# Substitutions in an antibody Fv against a nucleotidyltransferase domain-containing protein

The target is a nucleotidyltransferase domain-containing protein from Xanthomonadaceae.

Target sequence: MNALNVLALPQVLMRLEQVRVSLEGARTYLFGSITTGRRPAGDLDVLVVCADDVDSDRARKIMSSVCADYPVHLMIMTFAEEAELEFIAGVNAIEVDGRNA

Starting Fv, with each chain numbered sequentially: VH: EVQLVESGGGLVQPGGSLRLSCAASEITISNKALRWVRQAPGKGLEWVSDIYRDDNSMYADSVKGRFSISRDNSKNTMYLQMSDLRAEDTAVYYCARVGRLSPSGMDVWGQGTTVTVSS VL: DIQMTQSPASLSASVGDRVTISCQASQDIRDKLNWYQHKPGRAPKLLIFDASNLKTGVPSRFSGSGSGTHFTLTISSLQPEDIATYYCLQRYRIPWTFGGGTKVEIK

Co-folded model of the target and the binder:
Amino acid sequence: MNALNVLALPQVLMRLEQVRVSLEGARTYLFGSITTGRRPAGDLDVLVVCADDVDSDRARKIMSSVCADYPVHLMIMTFAEEAELEFIAGVNAIEVDGRNA
Amino acid sequence: EVQLVESGGGLVQPGGSLRLSCAASEITISNKALRWVRQAPGKGLEWVSDIYRDDNSMYADSVKGRFSISRDNSKNTMYLQMSDLRAEDTAVYYCARVGRLSPSGMDVWGQGTTVTVSS
Amino acid sequence: DIQMTQSPASLSASVGDRVTISCQASQDIRDKLNWYQHKPGRAPKLLIFDASNLKTGVPSRFSGSGSGTHFTLTISSLQPEDIATYYCLQRYRIPWTFGGGTKVEIK
Repeated sequence: MNALNVLALPQVLMRLEQVRVSLEGARTYLFGSITTGRRPAGDLDVLVVCADDVDSDRARKIMSSVCADYPVHLMIMTFAEEAELEFIAGVNAIEVDGRNA
Repeated sequence: EVQLVESGGGLVQPGGSLRLSCAASEITISNKALRWVRQAPGKGLEWVSDIYRDDNSMYADSVKGRFSISRDNSKNTMYLQMSDLRAEDTAVYYCARVGRLSPSGMDVWGQGTTVTVSS
Repeated sequence: DIQMTQSPASLSASVGDRVTISCQASQDIRDKLNWYQHKPGRAPKLLIFDASNLKTGVPSRFSGSGSGTHFTLTISSLQPEDIATYYCLQRYRIPWTFGGGTKVEIK
């Protein structure tokens, strides 16, 4: 897998939209350097938040194709885990479909 | 000390409506996971509903379409709006903050409020 | 839905006895099992989270074990204040489901 110098964000967003039907019920966010305005040479940080551990396992399988094609650092957790960690607020994550968190 | 206090229970006829409140003190409830659990007379505990950040909510099948969970951050209070009440909804209703990872005891429950659905 | 079966439904034991309560899940839930203590007229209380982790402030006579489909809560030396109904809850798959409860009494 080549990590490209070319910005992959539009391509990743298109792939996330393509898989969104399969991730029904989950919410997807970007975080890390993309949310701070810096352009890293490394991976794009993606968070998927799911209802339960069964959906988290399924989301990991679905997202494996996105991670194979693009340099994505994937985090998956449940809504209960996110609420306890306050992860979205802590990393200033931005929801992919334009919803503010 | 962190407390959750339920209120709004009472006697209601079948088909009626009731709104339960869960007021929090010593914690802010915004972005927290909150839960309603009930116990019918002589029965065990039954999960009813959860609310998460951005008012993302989930319901047991037995109450879907009839109950609505919500939160008002300005009042630090969660609600359960119950409609089309049935005899099987008779129970003590508890609110709780969902926590599972902390030695500090993140899982906090209220004392309960009683709902009786009877003709 | 994942069914949680507790046994026994009730038990009586003497102060100082070792008490074991079982919870069986209808499918593999890994370690995603919590134990609660519920005394009449009081709020339920979390004892054990994720099968074996003792919540802070819970007496060390309480312990939990198991994974997959079979779980146990053990009270190593029953005390009078342990009179309660004990519930397991699976948190692996929505809808979250409780066991039917085990009522513990002192002889």

Every structure and binding outcome here is computed rather than measured.

## VH G99R and VH S102N

Are VH G99R and S102N likely to harm binding?

Prediction: Yes, likely very harmful, so the starting design stays. In CDR-H3, both original residues only graze target E84, as does the new asparagine. The arginine packs against E84 and forms a salt bridge, so the contacts do not explain the loss. The loop may need glycine's flexibility.

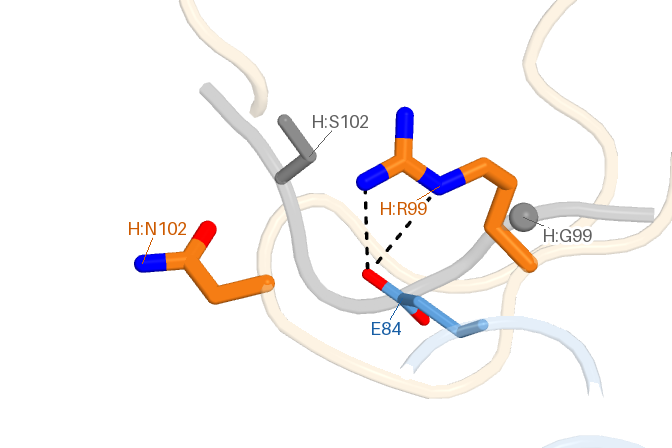
VH G99R and S102N beside target E84, with old side chains gray, new ones orange and target residues blue. In every panel, a dashed line is a polar contact in that particular model; some don't hold up in repeat predictions, and the text doesn't count them.

## VH M58F and VL I94V

Do VH M58F and VL I94V improve binding to the target?

Prediction: Yes, and both are carried forward. In CDR-H2, phenylalanine rests against target A51 and F79 as methionine does, and its ring may suit the aromatic F79 better. In CDR-L3, valine keeps the backbone hydrogen bond to target D52 and adds packing there. VL K32 also gains a salt bridge to target D53. Either substitution could account for the improvement.

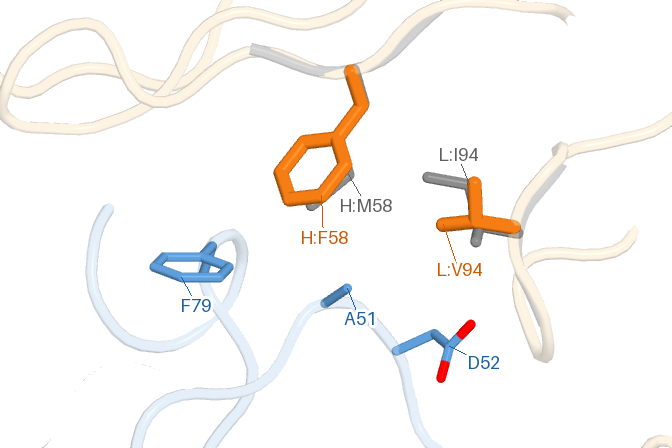
VH M58F and VL I94V with target A51, D52 and F79.

## VH V98I and VL R30N

What are VH V98I and VL R30N likely to do to binding?

Prediction: Likely diminish it greatly, so neither is kept. In CDR-L1, R30 forms salt bridges with target D53 and D57, whereas the shorter, neutral asparagine finds no lasting contact. VH residue 98 goes from brushing target A80 to brushing L85, and the binder shifts on the target. Lost charge pairing is a plausible cause.

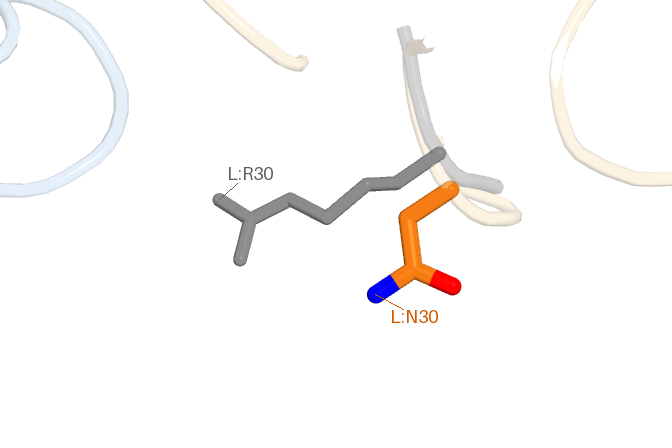
VL R30N, with the old binder laid onto the new pose and no target residue near enough to draw.

## VH Y52K and VH R53Y

Do VH Y52K and R53Y make this a better or a worse binder?

Prediction: A much worse binder, and both are dropped. In CDR-H2, Y52 lies against target F79 and A80, and R53 against target I88. The mutant cannot be placed reliably, so its contacts are unknown. A charged lysine may fit this nonpolar patch poorly.

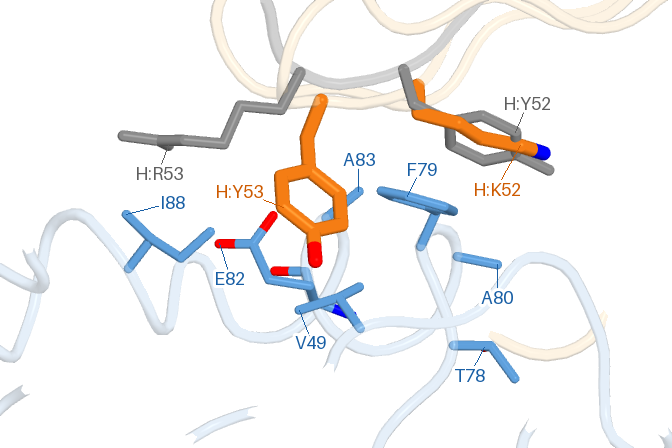
VH Y52K and R53Y laid onto the earlier pose, near target F79, A80, E82 and I88.

## VH L101G and VL R93K

Are VH L101G and VL R93K likely to harm binding?

Prediction: No, likely beneficial, and this mutant becomes the best design so far. Before the change, VH L101 has no stable contact. Glycine makes a backbone hydrogen bond to target E84, perhaps by letting CDR-H3 bend closer. VL K93 preserves arginine's charge and its packing against target V54, while VL R30 loses its salt bridge to target D53. Neither substitution is tested alone.

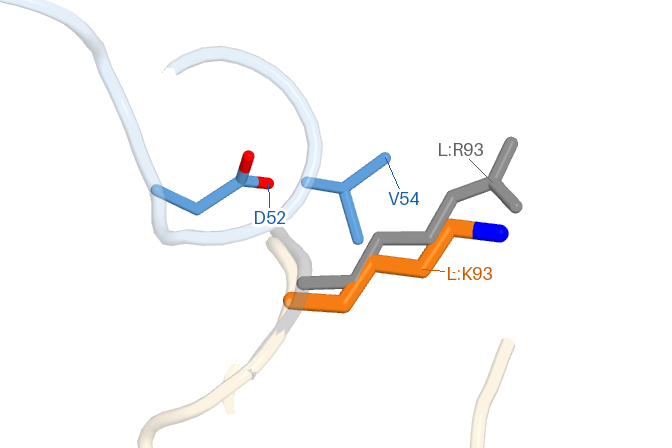
VL R93K with target D52 and V54.

## VH Y52H and VH F58V

Do VH Y52H and F58V improve binding to the target?

Prediction: No, they make it much worse and are discarded. Histidine still meets target F79 but loses tyrosine's packing against A80. Valine holds neither of phenylalanine's contacts, target A51 and F79. The smaller side chains probably cover too little of this hydrophobic surface.

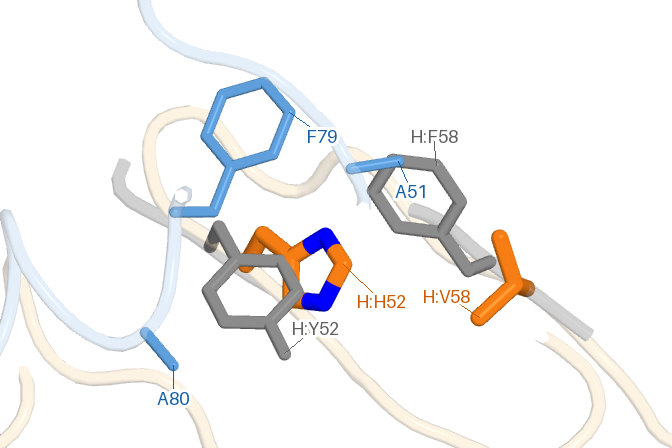
VH Y52H and F58V with target A51, F79 and A80.

## VH D54L and VH N56Q

What are VH D54L and N56Q likely to do to binding?

Prediction: Likely diminish it, so CDR-H2 stays as it is. Leucine replaces aspartate's salt bridge to target R27 with simple packing. VH N56 touches target R27 and F79, while glutamine retains only F79. The lost contacts seem to outweigh any relief from removing a negative charge near target E95.

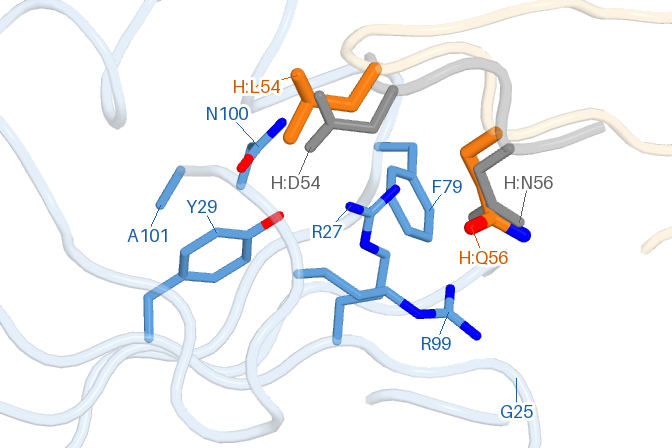
VH D54L and N56Q near target R27, Y29 and F79.

## VH G101S and VH S104A

Do VH G101S and S104A make this a better or a worse binder?

Prediction: Neither; it stays comparable, and the pair is not adopted. Serine at VH 101 loses glycine's backbone hydrogen bond to target E84, which suggests that this bond is dispensable. At VH 104, serine and alanine both merely skim target A80.

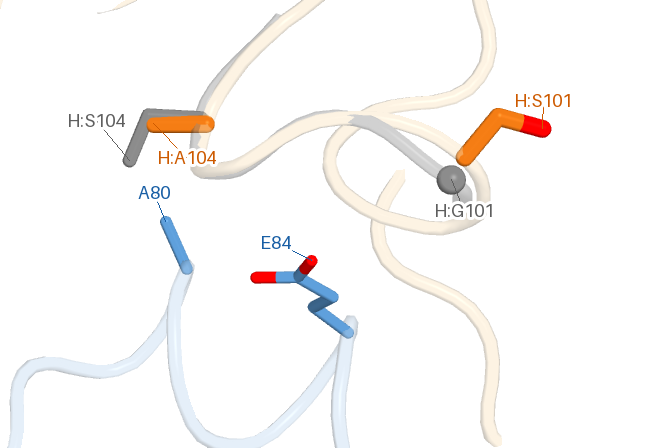
VH G101S and S104A with target A80 and E84.

## VH D54N and VH G101N

Are VH D54N and G101N likely to harm binding?

Prediction: Yes, likely very harmful, and neither is retained. VH N54 has roughly aspartate's shape without its charge, and the salt bridge to target R27 disappears, although VH N56 gains a hydrogen bond there. VH N101 loses the backbone bond to target E84. Since the previous mutant tolerates losing that bond, the missing charge is the likelier cause, though N101 may also fit poorly.

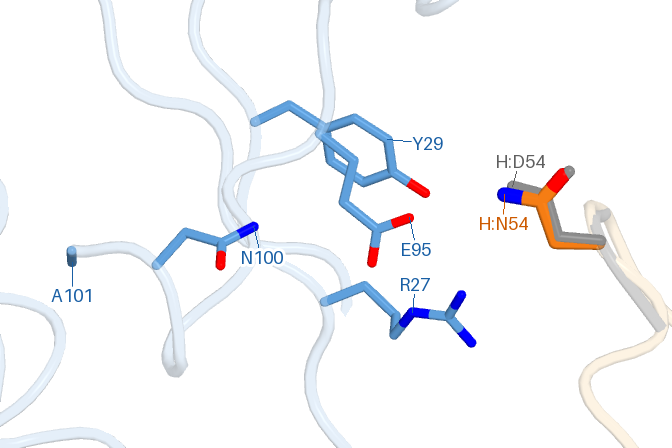
VH D54N near target R27, Y29 and E95.

## VH K32Y and VH F58P

Do VH K32Y and F58P improve binding to the target?

Prediction: No, they make it far worse and are set aside. In CDR-H1, K32 forms a salt bridge with target E86, which neutral tyrosine cannot do. Proline removes the ring lying against target A51 and F79 and may distort the backbone. The mutant's modelled placement is too uncertain to check either explanation.

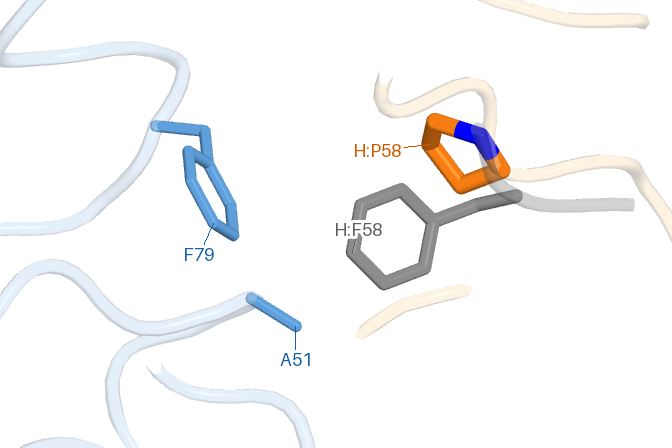
VH F58P with target A51 and F79.

## VH D54G and VL R30Y

What are VH D54G and VL R30Y likely to do to binding?

Prediction: Likely diminish it, so the best design so far stands. Glycine gives up the salt bridge to target R27, and tyrosine gives up the one to target D57 without settling elsewhere. VL R91 replaces VL K32 in pairing with target D53, while VH R53 gains packing against target E82 and VH N56 a hydrogen bond to target R27. These adjustments apparently cannot offset the missing charges.

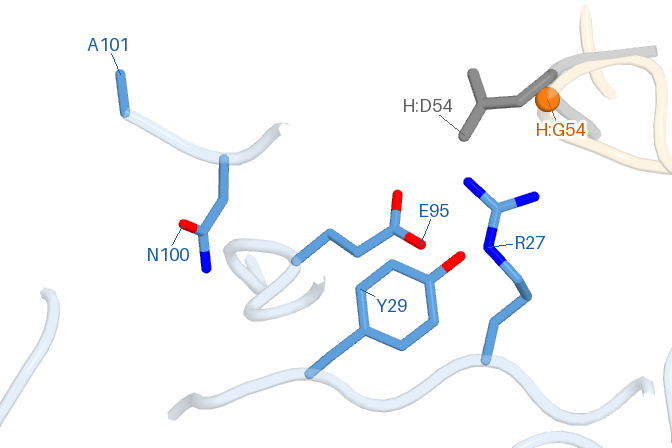
VH D54G near target R27, Y29 and E95.

## VH P103G

Does VH P103G make this a better or a worse binder?

Prediction: A better binder, and the substitution is carried forward. Proline and glycine both hardly reach target E84, so the effect appears indirect. Neighboring VH S104 now hydrogen-bonds to E84 through backbone and side chain, and VL R91 gains a salt bridge to target E81. Removing proline's rigid ring probably lets CDR-H3 settle against this acidic helix.

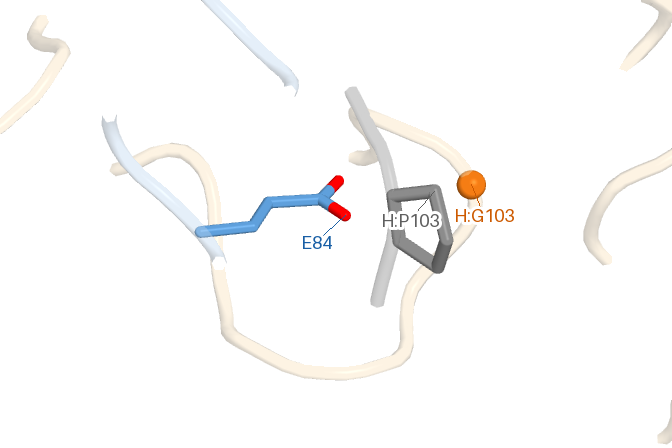
VH P103G beside target E84.

## VH G103N and VL Y92I

Are VH G103N and VL Y92I likely to harm binding?

Prediction: Yes, likely harmful, so both are left behind. Asparagine gains packing against target E81 and a backbone hydrogen bond to E84, but VH S104 loses its bonds to E84. In CDR-L3, isoleucine keeps the backbone bond to target D53 and adds one to V54, yet lacks tyrosine's packing against both. VL K32 also stops packing against D53, while VH N56 gains contact with target R27. The new contacts seem worth less than those they displace.

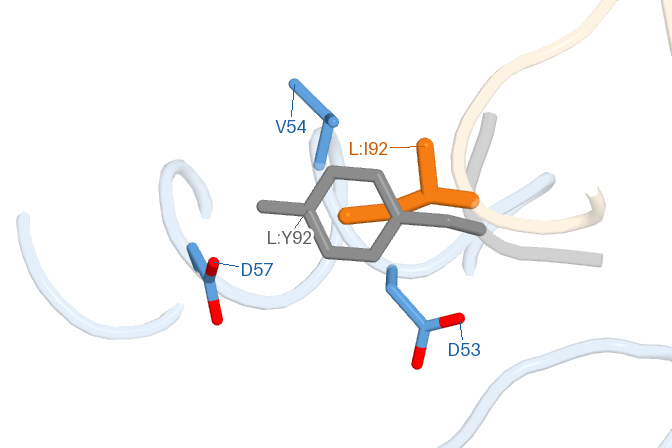
VL Y92I with target D53, V54 and D57.

## VH S104A and VL V94R

Do VH S104A and VL V94R improve binding to the target?

Prediction: No, they make it much worse, and neither is kept. Alanine lacks the hydroxyl that now bonds to target E84, so its earlier tolerance may no longer apply. Arginine could attract target D52 but may be too bulky where valine packs and makes a backbone bond. Without a dependable structure for the mutant, both ideas remain tentative.

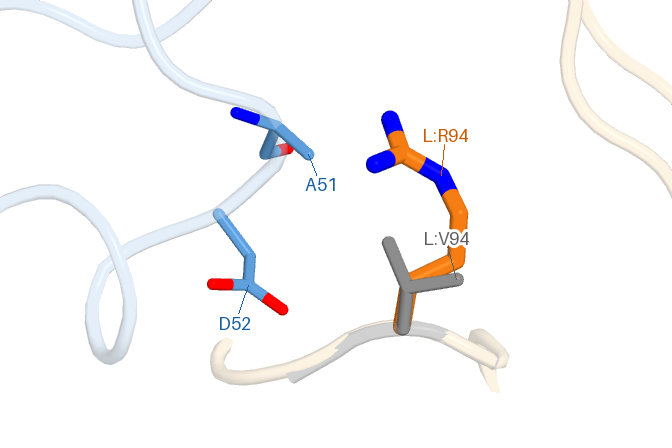
VL V94R laid onto the earlier pose, beside target A51 and D52.

## VH V98L

What is VH V98L likely to do to binding?

Prediction: Likely little or nothing, so valine stays. This CDR-H3 valine grazes target A80 and E84, and leucine grazes only A80. VH R100 gains packing against target E84 and VH S102 a backbone hydrogen bond to it, but these additions bring no clear predicted benefit.

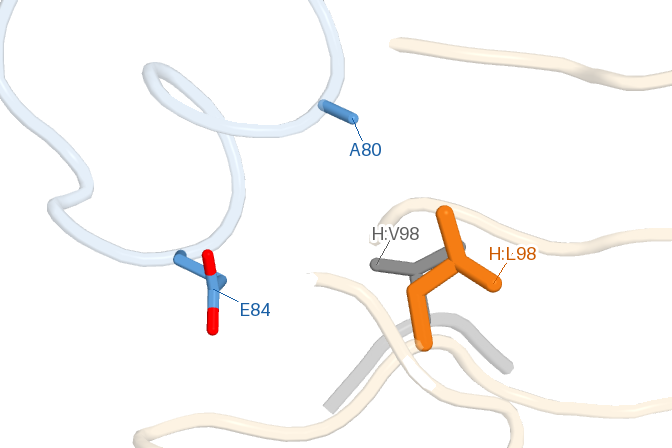
VH V98L with target A80 and E84.

## The final design and what the predictions favor

The best design overall carries VH M58F, L101G and P103G with VL R93K and I94V. Its interface is modelled with confidence, and it is predicted to bind far better than the starting Fv.

Final sequence: VH: EVQLVESGGGLVQPGGSLRLSCAASEITISNKALRWVRQAPGKGLEWVSDIYRDDNSFYADSVKGRFSISRDNSKNTMYLQMSDLRAEDTAVYYCARVGRGSGSGMDVWGQGTTVTVSS VL: DIQMTQSPASLSASVGDRVTISCQASQDIRDKLNWYQHKPGRAPKLLIFDASNLKTGVPSRFSGSGSGTHFTLTISSLQPEDIATYYCLQRYKVPWTFGGGTKVEIK

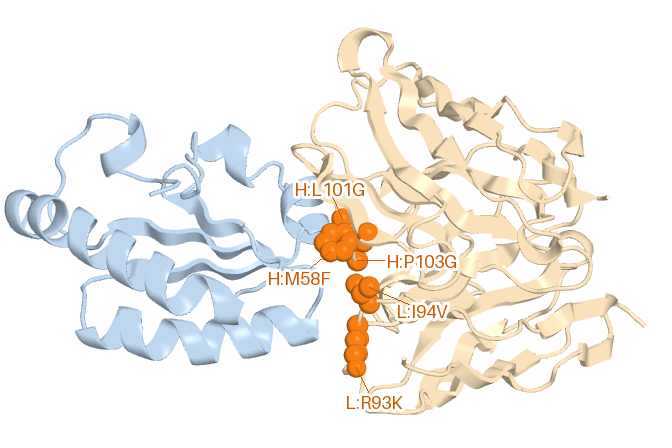
The final complex, with the target pale blue, the binder pale orange and side chains that differ from the start as orange spheres.

The predictions favor positive side chains facing this largely acidic site: VH K32 and R100 at target E86, VH R53 at target E82, VL R30 at target D57, VL K32 at target D53 and E81, and VL R91 at target E81. Target R27 calls for the opposite charge, supplied by VH D54.

They also favor aromatic rings at VH 52 and 58 around target F79, and at VL 92 against target D53 and V54. A compact VL V94 joins VL W96 against target D52. In CDR-H3, glycines appear useful, most clearly at VH 103, with VH S104 offering a hydroxyl to target E84.

Most substitutions come in pairs, so individual preferences are inferred. On that basis, the predictions argue against neutralizing VH D54 or VL R30, shrinking the aromatic side chains, and placing a bulky arginine at VH 99 or VL 94.